Sequence changes in a minibinder designed against UbiE

The target was the ubiquinone/menaquinone biosynthesis C-methyltransferase UbiE from Caproicibacter, or possibly one domain of it: MNHAEDFDCIAENIFFPIYEVIAKDILAYSKITSGRILDLGCGGGHLGLSVLKQEKGLSAVLLDRNPDAAAIAEHRAAQWGLRQRATPIVADVSRIPLPDGSVDLAVSRGSFGFWPDEGLAFSEILRVLSPGGKAYIGGGFGNLDLKRKIVEKMKTVSPDWPECVHRKTNGFTAEDYGKILSGLGAEFEFIDNEEKGFWILLQKPRRMEAVS

The starting design was a 72-residue minibinder: MFSFIPPKTKISEAEKEALKELKEILNENEGKNFREIMKIVKEFFEEVSSLVSESLQQFIQHQIRLFFEASR

Modelled complex:
């Protein structure tokens, strides 16, 4: 049963405009111009590949635990002419099959919260990040105009889709993730607003000798 | 009220029954926050992991996430 294609249809046909906007925000934050990125829960590859389109000095590892999603991401990389710069892998974020310090930027949209062990996942992210490496992990629709258009489109497919202004529970708070991340020694901050959504911004400390 | 875009890929009768049960559970817990809902969903899928493919679990989990993102 290949439900990764079902979700990829939603990403491609309804959500597609968000990835360019989010990729631009990620690059403005990270200021990275070269190196390797890691897309965590890459799905069909839209986010990681959109980052590659905007910064030619980058290569990407596209990680998903679902082999069908990784296959879609591989196909999309070829379709976008990015196959030489993108490597799909099948793995769980709690055990990333990459060396310590081997990626310069980690990105993820829409995957955290369902990770079975968020603490272990963030520990693995910090492990694979190079010294001074950054992460941009969260969820959102790029901007409020896109959010409104996407909610409208989703309601044509599922009429019961939410009346967003009535929900008081935002799901996640900065305090909840701050506790996890503080326990790991990460440098972090948050974006939490209606325009951009909820994003965790991490930086791995530059390595300092303990005696200096 | 939670609602899902149905999969185009065919699912088993056991999978249909599990998703119906999950939808009822989510509707009984309307008003709970994202962390509470995610815990309920994770525990449910652990309980039915032999009946529901990982692929379908992920499809549903992603939609629940999108629902909460849209609700902010």
């Amino acid at each position: 049963m290949n439900h990764a294609e079902d979700f990829d249809c939603i990403a491609e046909n309804i959500f597609f405009p968000i990835y360019e906007v989010i990729a631009k925000d990620i690059l403005a934050y990270s200021k990275i111009t070269s190196g390797r990125i890691l897309d965590l829960g890459c799905g069909g590859g839209h986010l990681g590949l959109s980052v590659l389109k905007q910064e030619k000095g980058l290569s990407a590892v596209l990680l998903d635990r679902n082999p069908d999603a990784a296959a879609i991401a591989e196909h999309r990389a070829a379709q976008w002419g990015l196959r030489q710069r993108a490597t799909p892998i099948v793995a769980d974020v709690s055990r990333i099959p990459l060396p310590d310090g081997s990626v310069d930027l980690a990105v993820s949209r829409g995957s955290f919260g369902f990770w079975p062990d968020e603490g272990l996942a963030f520990s693995e992210i910090l492990r694979v990040l190079s010294p001074g490496g950054k992460a941009y992990i969260g969820g959102g629709f790029g901007n409020l105009d896109l959010k409104r258009k996407i909610v409208e489109k989703m309601k044509t497919v599922s009429p019961d889709w939410p009346e967003c202004v009535h929900r008081k529970t935002n799901g996640f708070t900065a305090e909840d993730y701050g506790k996890i991340l503080s326990g790991l020694g990460a440098e972090f901050e948050f974006i939490d607003n209606e325009e951009k959504g909820f994003w965790i911004l991490l930086q791995k400390p530059r390595r300092m000798e303990a005696v200096s | 009220m939670f609602s899902f875009i149905p999969p185009k890929t065919k699912i088993s009768e056991a999978e249909k029954e599990a998703l119906k049960e999950l939808k009822e559970i989510l509707n009984e817990n309307e008003g709970k926050n994202f962390r509470e809902i995610m815990k309920i969903v994770k525990e449910f899928f652990e309980e039915v992991s032999s009946l529901v493919s990982e692929s379908l679990q992920q499809f549903i989990q992603h939609q629940i996430r999108l629902f909460f993102e849209a609700s902010r």

The site included the target's N-terminal residues, the R109 to W115 segment, the G138 to F141 loop and the stretch from M154 to Y177. The binder laid its N-terminal loop against target H3, D6, I10 and M154, its second helix against F114 and F172, and its third helix along a path from H3 to F141 and W161. All structures and effects on binding described here are computed predictions, not measurements. Each mutant was made from and compared with the current lead, initially the starting design. Mutations always refer to the binder.

T9S/F68V ranked about the same as the starting design and was not kept. Serine preserved the hydrogen bonds of binder position 9 to target N2 and D6 but lost threonine's packing against M1, N2 and H3. In the third helix, F68 had only grazed target T169, whereas valine rested against target F172. These changes may have been minor or may have cancelled.

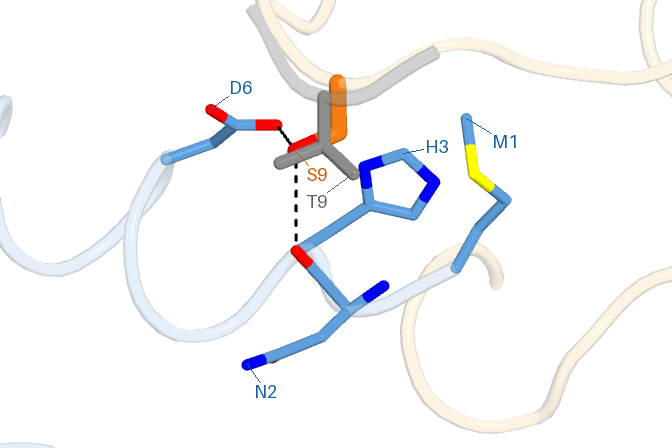
T9S beside target M1, N2, H3 and D6, with the old side chain gray, the new one orange and target residues blue. The close-ups each come from a single predicted structure, whose polar contacts are dashed; the text counts only contacts that most of the models share.

T9S/L56F ranked worse. Serine again retained the hydrogen bonds, and phenylalanine in the third helix met target H3 just as leucine had. Since the previous mutant had tolerated T9S, L56F was the likelier cause, although the contacts showed no clear penalty.

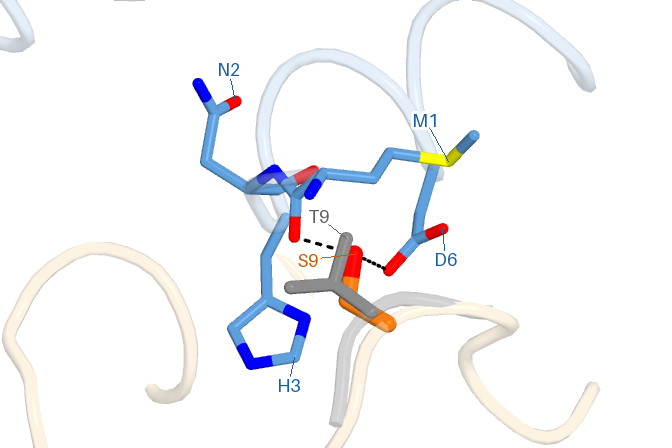
T9S with target M1, N2, H3 and D6.

L56I/Q58L also ranked worse. Isoleucine stayed against target H3, but leucine at binder position 58 could not replace glutamine's hydrogen bond to target N66 and made little contact. Binder R35 also lost its salt bridge to target D176 while gaining contacts with G171 and Y177. Either polar loss could have contributed.

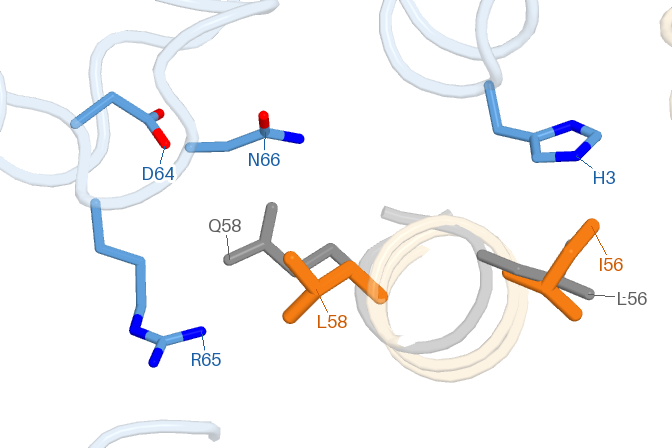
L56I/Q58L near target H3, R65 and N66.

Q61M/F67M, both in the third helix, ranked better and became the current lead. Methionine 61 kept glutamine's contact with target F114, offering the ring a less polar partner. At position 67, phenylalanine had touched target P162 and R167, whereas the flexible methionine settled among W161, C164 and V165. Binder F2 also reached target V165. Improved nonpolar packing plausibly outweighed the lost hydrogen bonds to target N66 and K147, but neither mutation was tested alone.

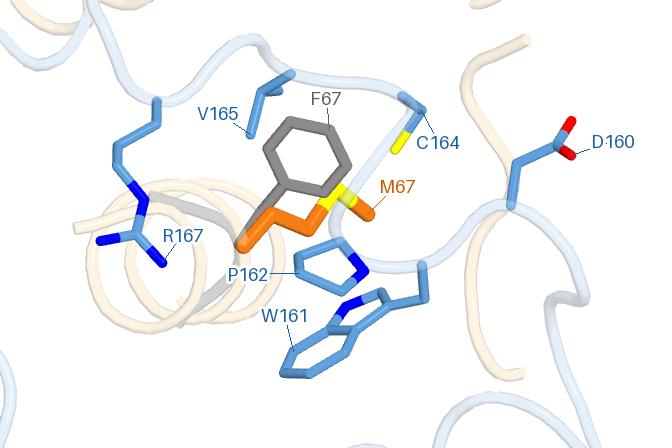
F67M among target W161, P162, C164, V165 and R167.

G31N/E69T ranked far worse than this new lead. Binder G31, in a loop, had scarcely met target T169, while E69, in the third helix, had formed a salt bridge with target R109 and lain against G139 and F141. The mutant could not be placed reliably on the target, so loss of the charge pair was only a possible explanation.

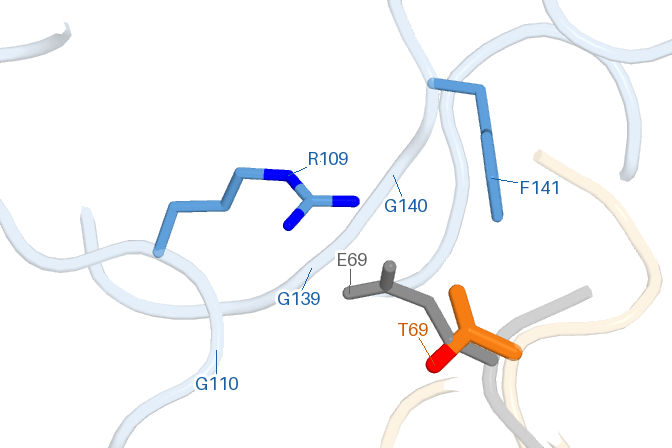
E69T overlaid on the earlier design's pose, near target R109, G139 and F141.

With L56F/E69M, the design again ranked far worse. Position 56 still touched target H3. Methionine 69 fitted against target R109, G139, F141 and F172 but could form no salt bridge. This suggested that nonpolar contact was a poor substitute for a negative charge near R109, though L56F may have added to the loss.

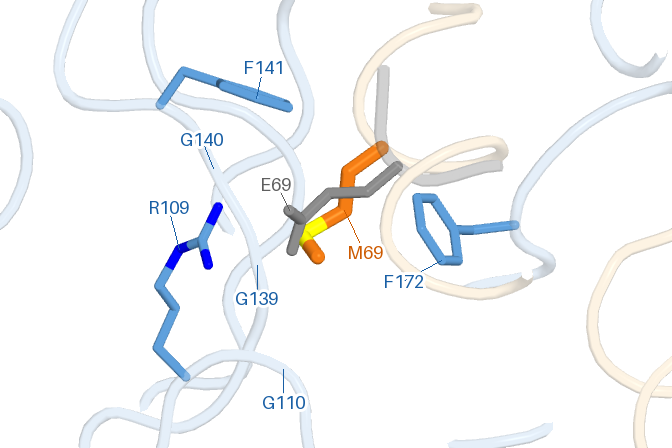
E69M with target R109, G139, F141 and F172.

E69R/A70F ranked far worse as well, and yielded no dependable model of the complex. Arginine reversed the charge that had paired with target R109. Binder A70 had sat against target F141, W161 and P162, where a phenyl ring might not have had room.

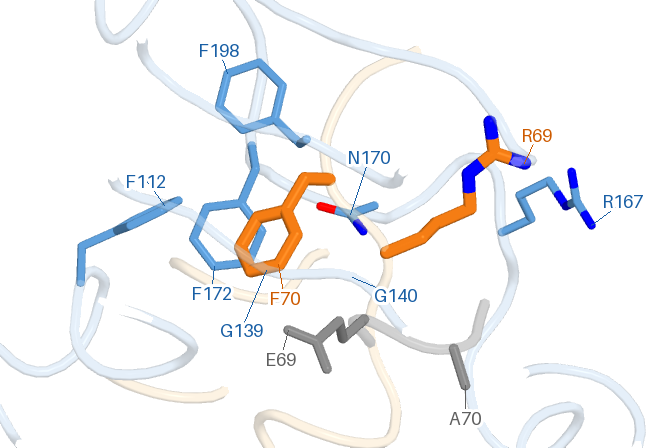
E69R/A70F overlaid on the earlier design's pose, near target F112, G139, R167, F172 and F198.

K10L/E69N likewise ranked far worse. The binder's loop residue K10 had only brushed target M1 and H3, so the shorter, neutral asparagine, unable to form a salt bridge with target R109, was the stronger suspect. The mutant's placement was too uncertain to establish new contacts.

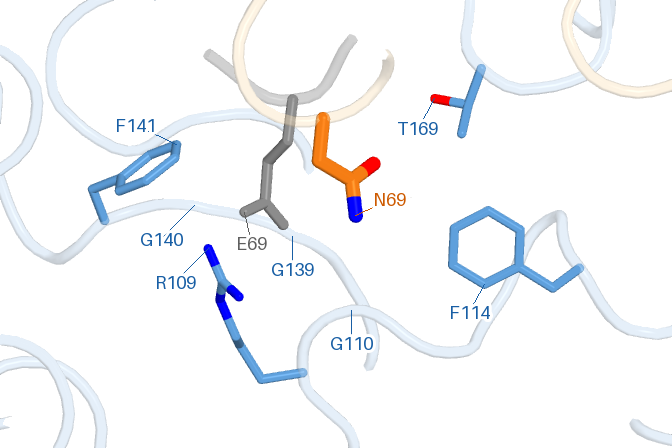
E69N with target R109, G110, G139 and F141.

The S55Q/E69I mutant ranked far worse and also lacked a trustworthy binding geometry. In the current lead, binder S55 had hydrogen-bonded to the backbone of target M1 and H3, an arrangement that a longer glutamine might disturb. Isoleucine meanwhile removed the acid facing target R109, so both ends of the third helix could have suffered.

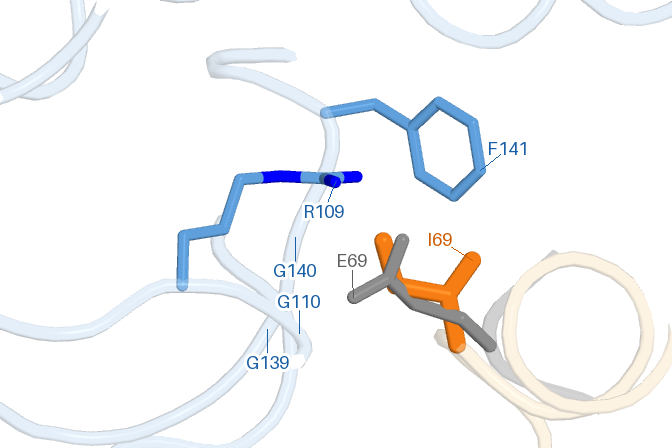
E69I overlaid on the earlier design's pose, beside target R109, G139 and F141.

F68Y/E69R ranked far worse. Tyrosine kept position 68 against target V165 but lost its backbone hydrogen bond to N170. Arginine 69 lay among target F112, F141 and F172 and no longer engaged R109, consistent with like charges avoiding each other.

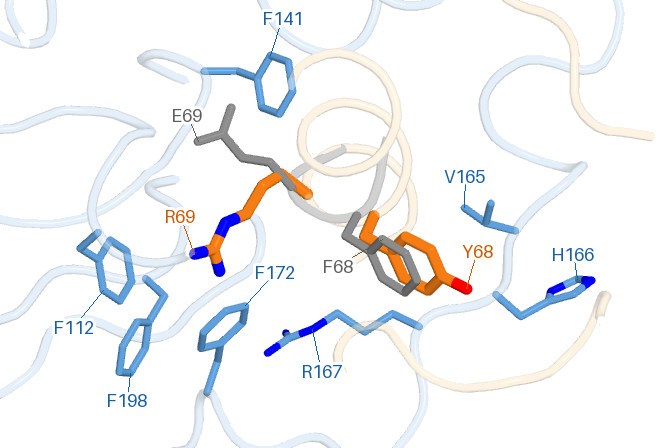
F68Y/E69R among target F112, F141, V165 and F172.

I5T/E69S, too, ranked far worse, with no well-defined position on the target. Threonine added a hydroxyl where the binder's loop residue I5 had met the nonpolar target residues I10, M154 and V157. Serine removed the charged partner of target R109, a loss shared by every mutant of this lead so far and the simplest inferred cause of their decline.

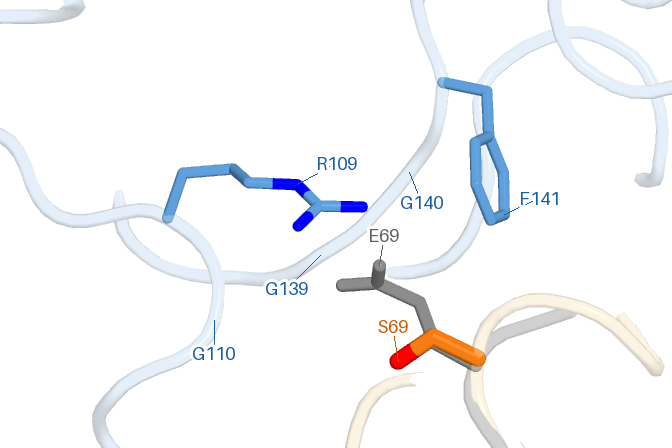
E69S near target R109, G110, G139 and F141.

I5V/L66D ranked better and was carried forward. Valine preserved the loop's packing against target I10, M154 and V157. In the third helix, aspartate 66 kept leucine's contact with target F15, added W161 and formed a salt bridge with R109. Binder E69 gave up its own bridge to R109 and now hydrogen-bonded to the backbone of target F198. Position 66 may therefore have been a better place for the counter-charge, although its effect was not separated from that of I5V.

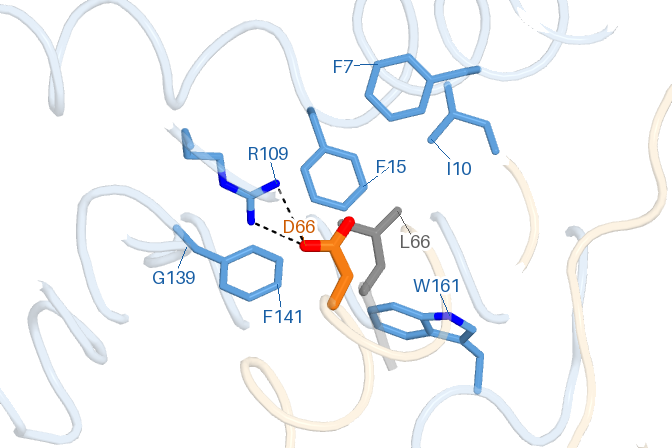
L66D with target F15, R109, F141 and W161.

Against that lead, R35W/S53E ranked worse. Binder R35, in the second helix, had made a salt bridge with target E118 and a hydrogen bond with Y177. Tryptophan covered target E118, D176, Y177 and I180 without either interaction, probably a poor exchange on an acidic patch. Loop position 53 remained at the fringe of target H3, while binder V5 lost contact with target I10 and V157.

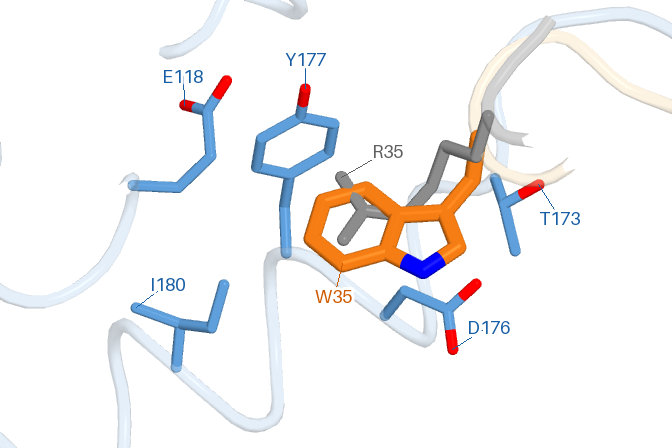
R35W beside target E118, D176, Y177 and I180.

L56F/E69Q ranked worse. Phenylalanine again met only target H3. Glutamine retained the hydrogen bond to the backbone of target F198 and added packing against F172 and F198, so the local contacts did not explain the decline. Elsewhere, binder T9 lost its hydrogen bond to target N2. L56F, present in earlier unfavorable mutants, may have been responsible.

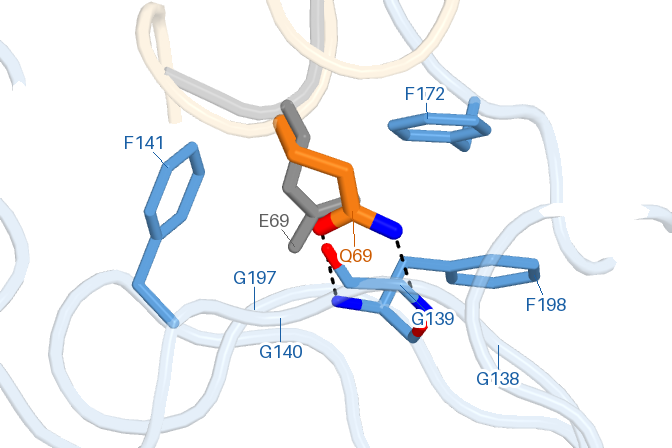
E69Q among target G139, F141, F172 and F198.

The E54S/E69R combination ranked far worse. Serine abolished the salt bridge from binder E54, early in the third helix, to target R65 and found no lasting contact. Arginine 69 reached target F141, F172 and F198 but lost the backbone hydrogen bond and the fit against G139 and G140. Either mutation could have been costly, even with D66 in the binder.

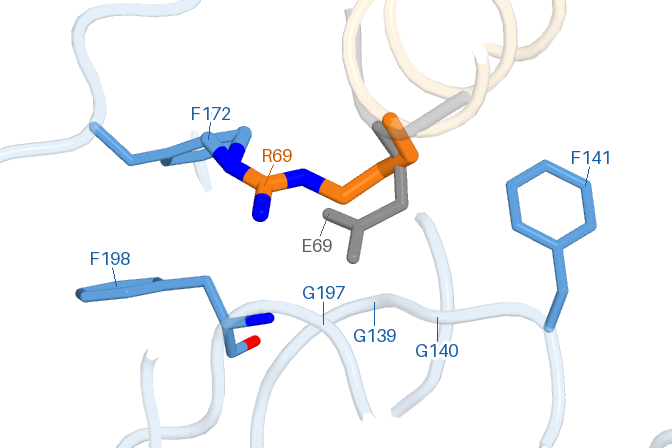
E69R with target G139, G140, F141, F172 and F198.

R65S/E69Q ranked better and became the current lead. Binder R65 had lain across target G110, F112 and F172, whereas serine hardly reached G110. Glutamine 69 again kept the hydrogen bond to target F198 and gained packing against F172 and F198, while binder F34 and H62 picked up target F112 and G110, respectively. Removing the long arginine may have let other side chains fill that surface. Because E69Q had ranked worse alongside L56F, the gain could not be assigned to glutamine alone.

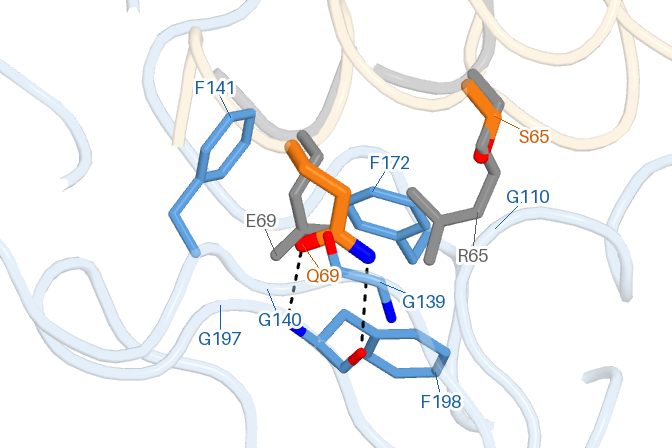
R65S/E69Q near target G110, G139, F141, F172 and F198.

M67F/Q69L ranked worse. Restoring phenylalanine at binder position 67 kept contact with target W161 and P162 but gave up C164 and V165. Leucine 69 lay against target G139, G140, F141 and F172 but could not hydrogen-bond to F198 through its side chain. New hydrogen bonds from the binder's backbone to target K147 apparently did not compensate.

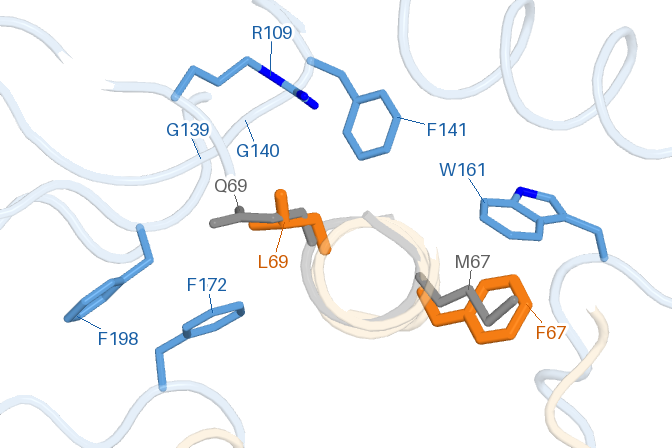
M67F/Q69L with target G139, F141, W161, F172 and F198.

The best design overall carried I5V/Q61M/R65S/L66D/F67M/E69Q, ranked far better than the starting design and had a confidently predicted interface. Its sequence was: MFSFVPPKTKISEAEKEALKELKEILNENEGKNFREIMKIVKEFFEEVSSLVSESLQQFIMHQISDMFQASR

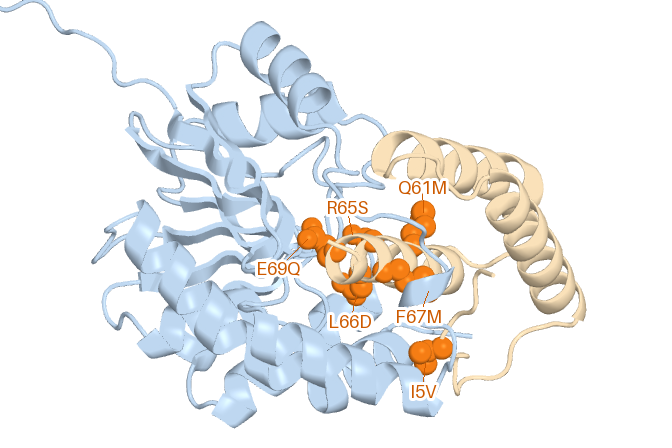
The final complex, with the target pale blue, the binder pale orange and side chains that differ from the start as orange spheres.

The predictions favored, most consistently, an acidic side chain in the binder's third helix facing target R109, supplied first by E69 and later by D66. With D66 present, they favored a small serine at position 65 together with glutamine at 69, which could both lie among the target's aromatic rings and hydrogen-bond to the F198 backbone. Methionines at 61 and 67 suited target F114 and the W161 to V165 patch, respectively, and an aliphatic residue at 5 suited target I10, M154 and V157. Binder F34, M38, F59 and H62 also supplied packing but were never varied.

The predictions also favored keeping the charge pairs from binder R35 to target E118 and D176 and from binder E54 to target R65, along with leucine at 56 and alanine at 70. Changes to avoid, all inferred from paired mutations, were removing the acid near target R109 without a replacement, placing arginine or a purely nonpolar side chain at 69, and trading the charge at 35 for aromatic bulk.